The target is a bacterial YCII-related domain-containing protein: MAKQQFFLKLNPPRPTFMIDMTTEEKAVMQNHVAYWTSLLDDGTAIVFGPVSDPNGGYGVGVVSVDNEEHLKKIIENDPANGLNKYEFYTMRAIFK

The starting binder is a nanobody, numbered sequentially along its chain: QVQLAESGGGLVQAGGSLRLSCAASGRISALFMMGWFRQAPGKERDFVAGINPRGGKRYYADSVKGRFTITRDNYKNTLYLQMDSLKPEDTAVYYCKGVRFLPGSPFPESVWGQGTLVTVSS

Predicted starting complex, target first:
């Protein structure tokens, strides 16, 4: 019955990442975007995207999942996991 | 569209100084992070310096730290690189770069200038 929502923040490996990604890093991040787009399309993700924080950009996402084990699989399956570092928090999301 | 154009390159003696400019043909504030890269003959394009949108945080490659200063003037629509204590190893084509997000796209796009040649002679 109750889906649980989590806020996810994806931290870049360095402050200059958005401007100095290598070819290999760009490919990983392209796959990461495709992965989150599929989560958005199937309703698992409520929202995702880059945050233009003037002190350094990062990615965010909000998911609605069955439990924390489902969340951990989402993180584990993300091509960006390892290159970038996730943190996550329980969220009581209000959405349509 | 934002287009970038570098100027200020040239021939200089070792120990000398140059100031590179990067003019934007559009609002530079539409670019998130900006930076300078350089490409020596036979080498890949290397990061030199970067600056955040507000200009408060600046980043430098170790090889140029303490000698180069990046600045960003959003009013004049221009990015600068002050290069002091130049060495022959600094000889390269210097490129201006910016990163932007297009509407509806979660992946950043790169905008590059055409480059300006800096030659440092001994």
């Amino acid at each position: 019955m109750a889906k649980q929502q989590f806020f996810l923040k994806l931290n870049p490996p360095r402050p200059t990442f958005m401007i100095d990604m290598t070819t290999e890093e760009k490919a990983v991040m392209q796959n990461h975007v495709a992965y989150w787009t599929s989560l958005l399309d199937d309703g698992t993700a409520i929202v995702f995207g880059p945050v233009s924080d003037p002190n350094g950009g990062y990615g965010v996402g909000v998911v609605s999942v069955d439990n924390e084990e489902h969340l951990k699989k989402i993180i584990e399956n993300d091509p960006a996991n390892g290159l970038n570092k996730y943190e996550f928090y329980t969220m009581r999301a209000i959405f349509k | 569209q934002v287009q970038l154009a570098e100027s200020g390159g040239g021939l200089v003696q070792a120990g000398g100084s140059l100031r590179l400019s990067c003019a934007a043909s559009g609002r530079i504030s539409a670019l998130f992070m900006m930076g300078w890269f350089r490409q020596a003959p036979g080498k890949e394009r290397d990061f030199v310096a970067g600056i955040n949108p507000r200009g408060g945080k600046r980043y430098y490659a170790d090889s140029v730290k303490g000698r180069f200063t990046i600045t960003r003037d959003n009013y004049k629509n221009t990015l600068y690189l002050q290069m002091d204590s130049l060495k022959p190893e600094d000889t390269a084509v210097y490129y201006c770069k910016g990163v932007r997000f297009l509407p509806g796209s979660p992946f950043p796009e790169s905008v590059w200038g055409q480059g300006t040649l800096v030659t440092v002679s001994s």

All structures and outcomes described here are computed predictions, not laboratory measurements.

Trial 1 puts tyrosine in place of Phe101 in the binder's CDR3 and is predicted to leave binding essentially unchanged. Either ring rests against target Met18 and Pro50, so the added hydroxyl appears to be tolerated without contributing. The starting design remains the current lead.

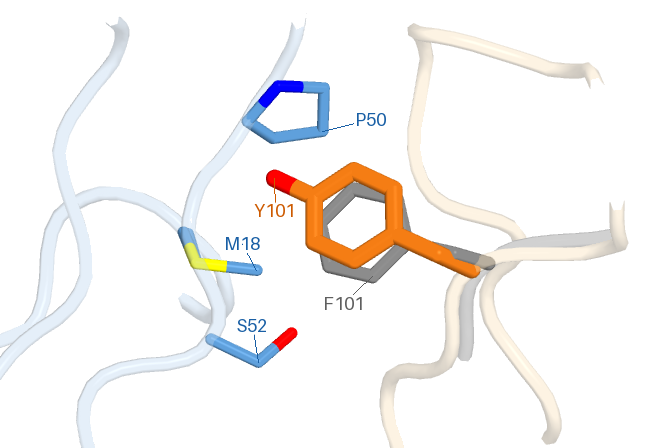
Tyrosine in place of Phe101 beside target Met18, Pro50 and Ser52, with the old side chain gray, the new one orange and target residues blue. These views use one predicted model apiece and draw its polar contacts as dashes; only those that persist from model to model count as bonds in the text.

Trial 2 combines leucine in place of Phe32 (CDR1), arginine in place of Asn52 (CDR2) and leucine in place of Phe107 (CDR3), with little predicted effect on binding. Leu32 retains target Ser52 but gives up Met18, Asp53 and Gly57. The hydrogen bond from binder position 52 moves from the backbone of target Pro54 to that of Pro15. Leu107 loses target Lys26 while holding Met29, Gln30 and Val33, and binder Pro108 gains target Met21. Gains and losses may offset each other, and the current lead stands.

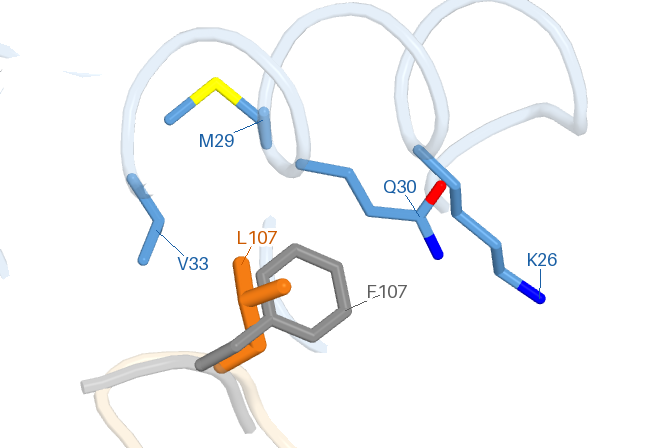
Leucine in place of Phe107, with target Lys26, Met29, Gln30 and Val33.

In trial 3, phenylalanine in place of Arg54 (CDR2), arginine in place of Phe101 and histidine in place of Phe107 are predicted to weaken binding severely. Previously, Arg54 lay against target Pro54 and the phenylalanines covered largely nonpolar surface. The variant cannot be placed reliably on the target, so its contacts are unknown. Polar side chains at 101 and 107 are a plausible cause, though neither is tested alone.

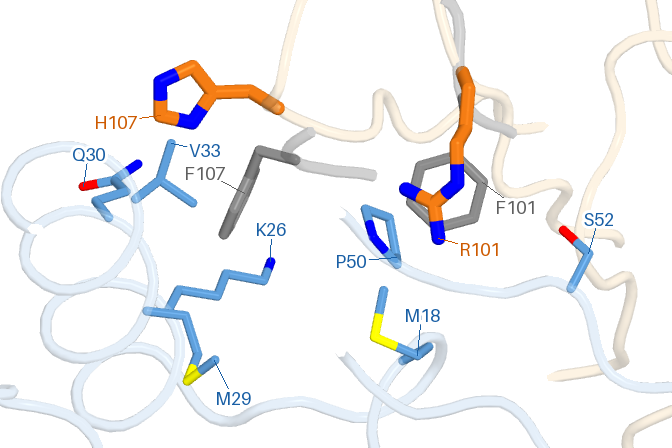
Histidine in place of Phe107 and arginine in place of Phe101, with target residues including Met18, Met29, Val33 and Pro50.

Weaker binding is predicted for trial 4, which has leucine in place of Phe32 and, in CDR2, asparagine in place of Pro53 and leucine in place of Tyr59. Leu32 keeps target Met18 and Ser52 but not Asp53 or Gly57, and binder Pro106 loses target Phe48. Asn53 sits closer against target Pro54, while Leu59 preserves the tyrosine's contacts with target Pro15 and Thr16. The smaller side chains may cover the surface less fully.

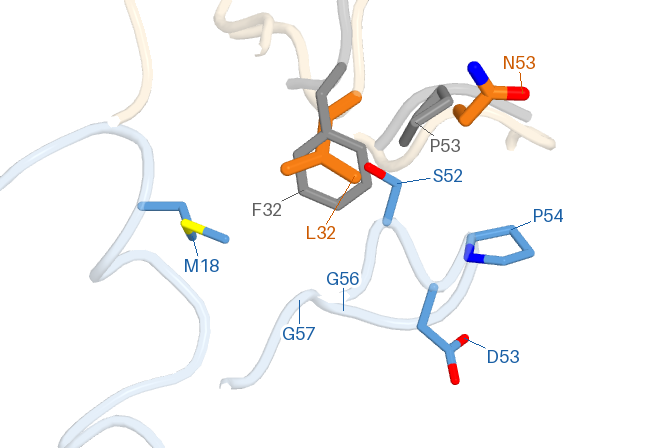
Leucine in place of Phe32 and asparagine in place of Pro53, with target Met18, Ser52, Asp53, Pro54 and Gly57.

Trial 5 introduces tryptophan in place of Phe32, serine in place of Met33, leucine in place of Pro106 and methionine in place of Pro108, and is predicted to weaken binding. In CDR1, Trp32 makes no stable contact, and Ser33 only grazes the target where methionine lay against Thr16 and Ile19. In CDR3, Leu106 adds target Pro50 and Met108 engages target Met18 and Met21, but the binder's Phe107 loses target Met29. The added bulk seems not to repay the lost packing.

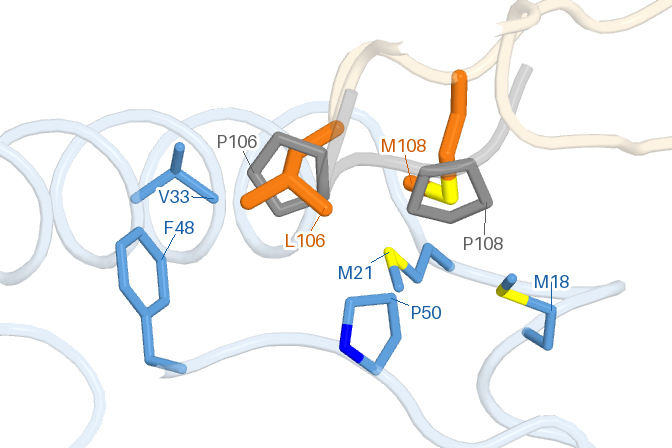
Leucine in place of Pro106 and methionine in place of Pro108, with target Met18, Met21, Val33, Phe48 and Pro50.

Alanine in place of Pro106, the sole substitution of trial 6, is predicted to strengthen binding. Its methyl group meets the same target residues as the proline ring, Val33 and Phe48. Elsewhere, binder Pro108 gains target Met21, framework Phe47 gains target Ile19, and Phe32 trades target Asp53 for Val51. A smaller, less constrained residue may let CDR3 settle more closely. This variant becomes the current lead.

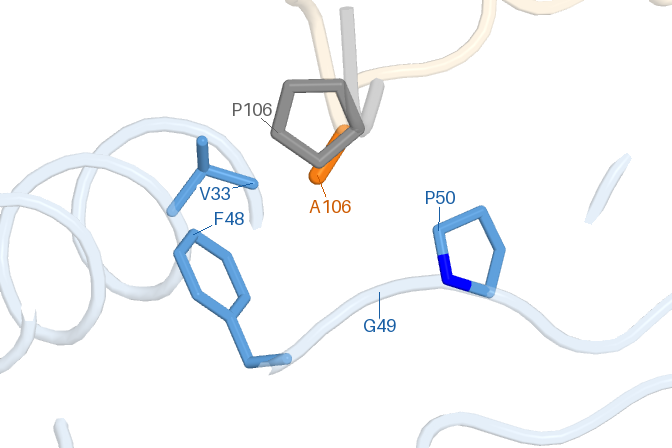
Alanine in place of Pro106, with target Val33, Phe48, Gly49 and Pro50.

Trial 7 carries phenylalanine in place of Leu31, isoleucine in place of Pro53, tyrosine in place of Phe101 and serine in place of Glu109, and predicted binding strengthens. Binder positions 31 (CDR1), 53 (CDR2) and 109 (CDR3) make no lasting target contact before or after. Tyr101 keeps target Pro50 but loses Met18, while binder Phe107 gains target Met21. The contacts do not readily explain the improvement. All four substitutions pass into the current lead.

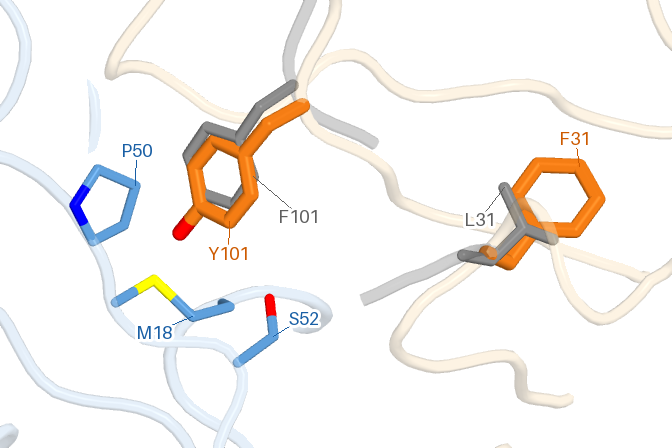
Tyrosine in place of Phe101 and phenylalanine in place of Leu31, with target Met18, Pro50 and Ser52.

Predicted binding hardly changes in trial 8, with alanine in place of Ser110. Neither side chain at this CDR3 position engages the target, and the loss of target Phe48 by binder Ala106 carries no evident cost. The substitution is not retained.

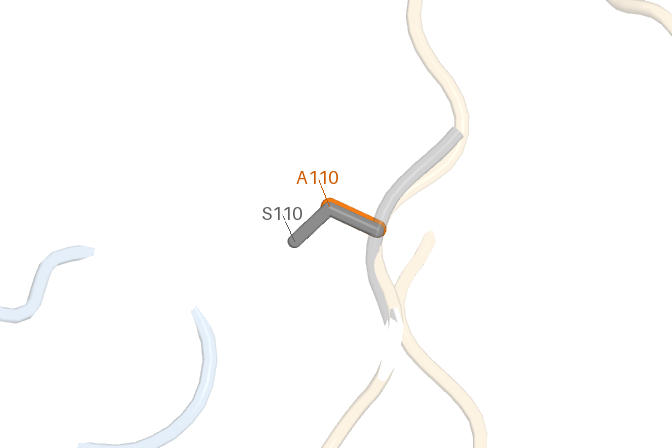
Alanine in place of Ser110, with no target residue near enough to be drawn.

For trial 9, isoleucine in place of Met34 (CDR1), serine in place of Asn52 and valine in place of Pro108 are predicted to weaken binding greatly. Binder position 34 stays marginal to target Ile19, and the shorter Ser52 forfeits the hydrogen bond to the backbone of target Pro54. Val108 moves from target Met21 to Met18, while its neighbor Phe107 loses target Met21, Lys26 and Met29. This suggests a displaced CDR3, although the cause is not isolated.

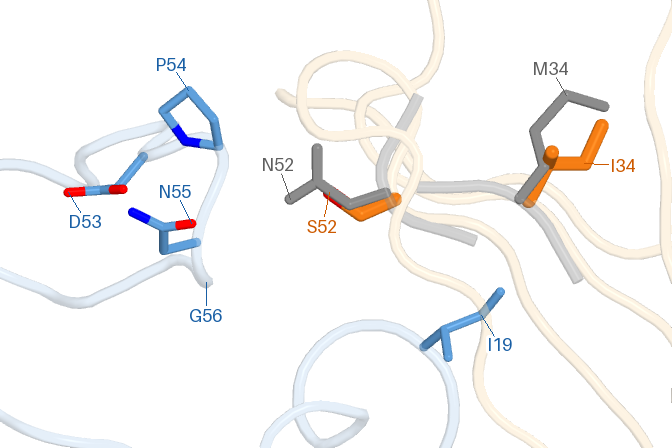
Serine in place of Asn52 and isoleucine in place of Met34, with target Ile19, Asp53, Pro54, Asn55 and Gly56.

Trial 10 has aspartate in place of Gly55 (CDR2), phenylalanine in place of Tyr101 and leucine in place of Phe107, a set predicted to weaken binding. Asp55 presses against target Pro54, which binder Asn52 no longer packs against. Phe101 regains target Met18, and Leu107 gives up target Met21 and Lys26. A carboxylate beside a nonpolar proline, or the loss of glycine's backbone freedom, could account for the decline.

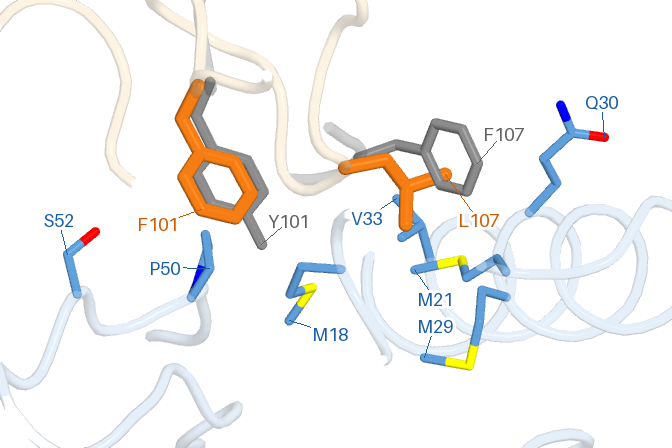
Leucine in place of Phe107 and phenylalanine in place of Tyr101, with target residues including Met18, Met21, Met29, Val33 and Pro50.

With tyrosine in place of Phe32, valine in place of Lys97 (CDR3) and valine in place of Pro108, trial 11 is predicted to bind more weakly. Tyr32 adds hydrogen bonds to the backbone of target Asp53 and Gly57, and Val108 touches target Met18 as well as Met21. Val97 still meets target Ile19 but cannot hydrogen-bond to its backbone as the lysine did. That bond may be worth more than relief from the like charge of nearby target Lys26.

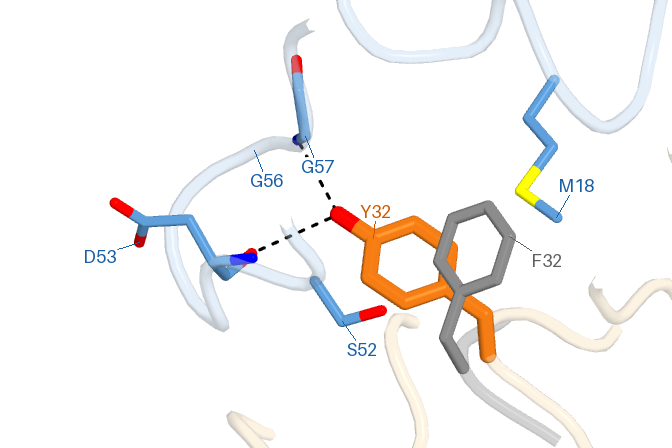
Tyrosine in place of Phe32, with target Met18, Ser52, Asp53, Gly56 and Gly57.

Trial 12 brings lysine in place of Phe32, arginine in place of Gly55 and proline in place of Lys97, and predicted binding weakens. Lys32 maintains contact with target Met18, while Arg55 lies against target Pro54 and hydrogen-bonds to Asn55. Pro97, like valine, touches target Ile19 without bonding to its backbone, again suggesting a role for the lysine's amino group.

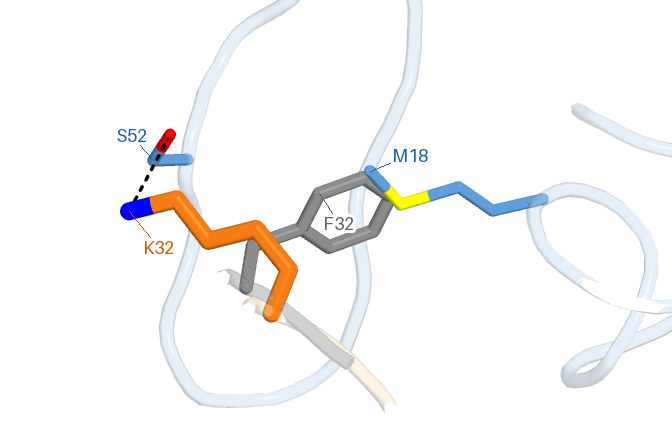
Lysine in place of Phe32, with target Met18 and Ser52.

In trial 13, tyrosine in place of Pro108 is predicted to weaken binding sharply. The new ring meets target Met18 instead of Met21, and the adjacent binder Phe107 loses target Lys26 and Gln30. With no other substitution present, this implies that proline helps hold CDR3 in a shape that presents residue 107 to the target helix.

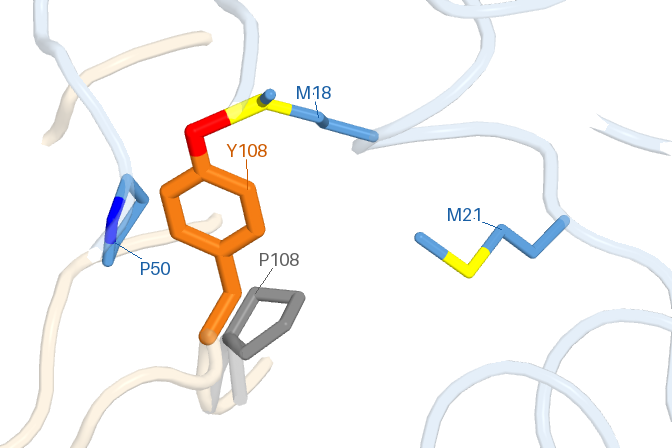
Tyrosine in place of Pro108, with target Met18, Met21 and Pro50.

Trial 14, with isoleucine in place of Phe32, tryptophan in place of Asn52 and methionine in place of Phe107, leaves predicted binding about level. Ile32 touches target Met18 and Ser52. Trp52 loses the hydrogen bond to target Pro54 but spreads across Met18, Asn55, Gly56 and Gly57, while the backbones of binder Gly55 and Gly56 form new bonds to that loop. Met107 holds target Met29, Gln30 and Val33 but not Met21 or Lys26. The exchanges appear to balance, and the current lead is kept.

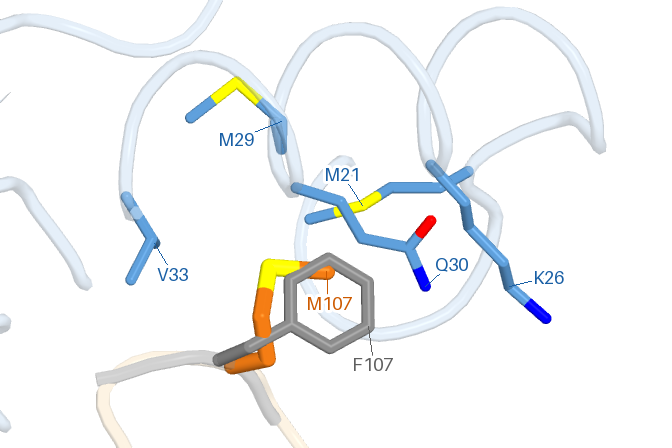
Methionine in place of Phe107, with target Met21, Lys26, Met29, Gln30 and Val33.

Trial 15 joins asparagine in place of Phe32, serine in place of Arg58 (CDR2) and leucine in place of Phe107, and is predicted to strengthen binding. Asn32 stays against target Met18 and adds a hydrogen bond to target Ser52, a natural partner for a small amide. Binder position 58 has no steady contact in either form. Leu107 retains target Met29, Gln30 and Val33 while releasing Met21 and Lys26, and binder Val99 and Pro108 both gain target Met18. The new bond and packing may explain the gain, but no substitution can be credited alone. All three enter the current lead.

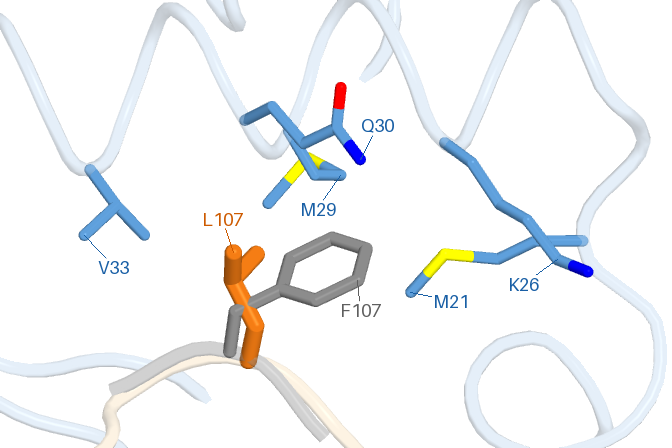
Leucine in place of Phe107, with target Met21, Lys26, Met29, Gln30 and Val33.

The predicted effect of trial 16, with valine in place of each of Met34, Lys97 and Pro108 and isoleucine in place of Leu107, is weaker binding. Binder positions 34 and 108 keep their former contacts. However, the hydrogen bond to the backbone of target Ile19 disappears, Ile107 misses target Met29, and binder Met33 loses target Thr16. Any of these losses could contribute.

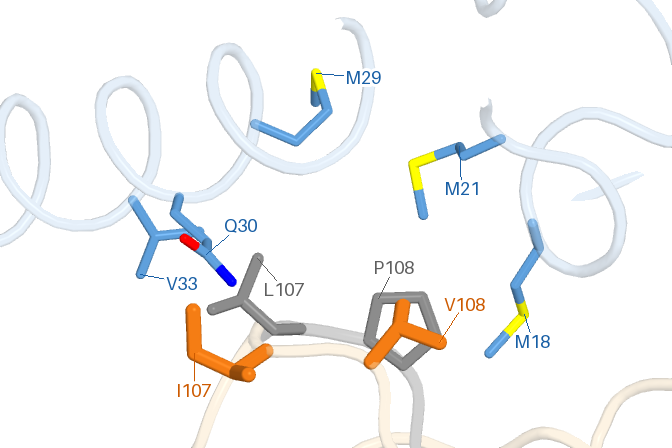
Isoleucine in place of Leu107 and valine in place of Pro108, with target Met18, Met21, Met29, Gln30 and Val33.

Trial 17 places tyrosine in place of Asn52, threonine in place of Tyr101 and methionine in place of Ala106, and is predicted to weaken binding. Tyr52 hydrogen-bonds to the backbone of target Pro15, and Met106 extends beyond target Val33 and Pro50 to Phe48 and Gly49. Thr101, however, leaves target Met18 and only brushes Pro50. Losing the ring's nonpolar surface may outweigh the additions.

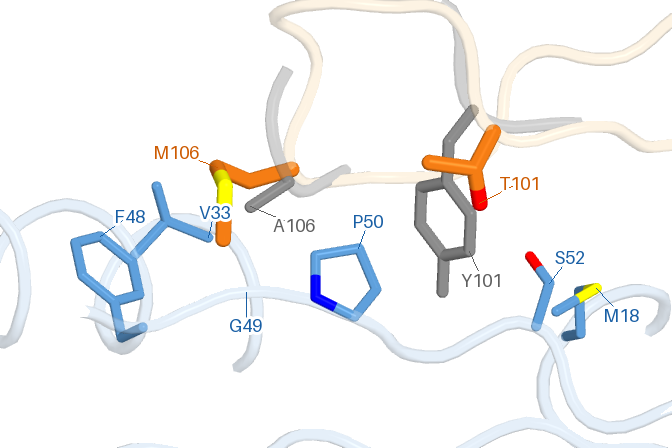
Methionine in place of Ala106 and threonine in place of Tyr101, with target residues including Met18, Val33, Phe48 and Pro50.

In trial 18, lysine in place of Asn52, glutamine in place of Gly55 and tryptophan in place of Ala106 together weaken predicted binding. Lys52, like the asparagine, only skims the target. Gln55 hydrogen-bonds to target Asn55 but loses the glycine's backbone bond to Pro54. Trp106 adds target Phe48 and Gly49, yet extra contact from a large residue here again comes with no overall benefit.

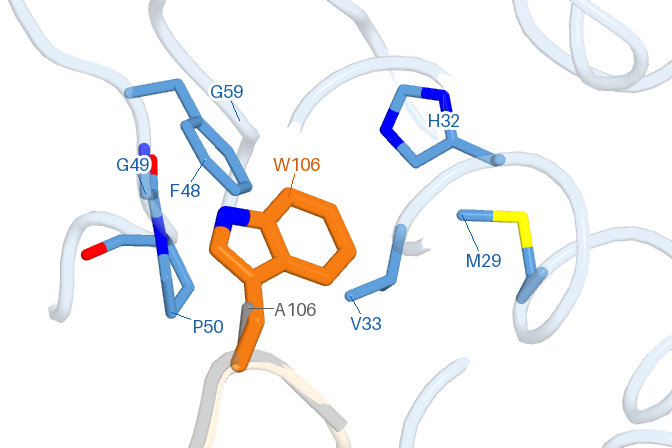
Tryptophan in place of Ala106, with target residues including His32, Val33, Phe48, Gly49 and Pro50.

The best design is that of trial 15, carrying Phe31, Asn32, Ile53, Ser58, Tyr101, Ala106, Leu107 and Ser109. Its interface is modelled with confidence, and it is predicted to bind far more strongly than the starting nanobody.

Its sequence is: QVQLAESGGGLVQAGGSLRLSCAASGRISAFNMMGWFRQAPGKERDFVAGINIRGGKSYYADSVKGRFTITRDNYKNTLYLQMDSLKPEDTAVYYCKGVRYLPGSALPSSVWGQGTLVTVSS

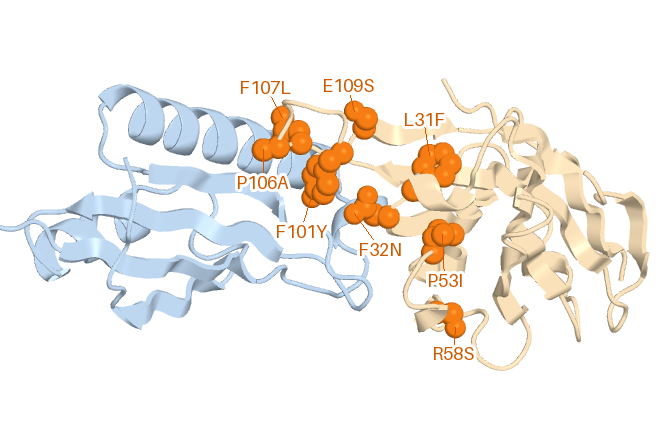
The final complex, with the target pale blue, the binder pale orange and side chains that differ from the start as orange spheres.

For this target, the predictions favor a largely nonpolar interface secured by a few hydrogen bonds. Binder Met33, Phe37, Phe47, Tyr59 and Val99 cover the target stretch from Pro15 to Asp20, and Lys97 bonds to the backbone of target Ile19. In CDR3, the favored pattern is an aromatic ring at 101 against target Met18 and Pro50, a small alanine at 106 against target Val33, leucine or phenylalanine at 107 against target Met29, Gln30 and Val33, and proline at 108 beside target Met18 and Met21. Binder position 32 accommodates a small amide that bonds to target Ser52, and Gly55 suits the backbone approach to target Pro54.

The predictions argue most directly against tyrosine at binder position 108. They also disfavor other replacements of Pro108, removal of Lys97 or Gly55, bulky side chains at 106, and loss of the ring at 101, although these were tested only in combinations. Added contacts often fail to improve predicted binding when existing packing or backbone hydrogen bonds are lost with them.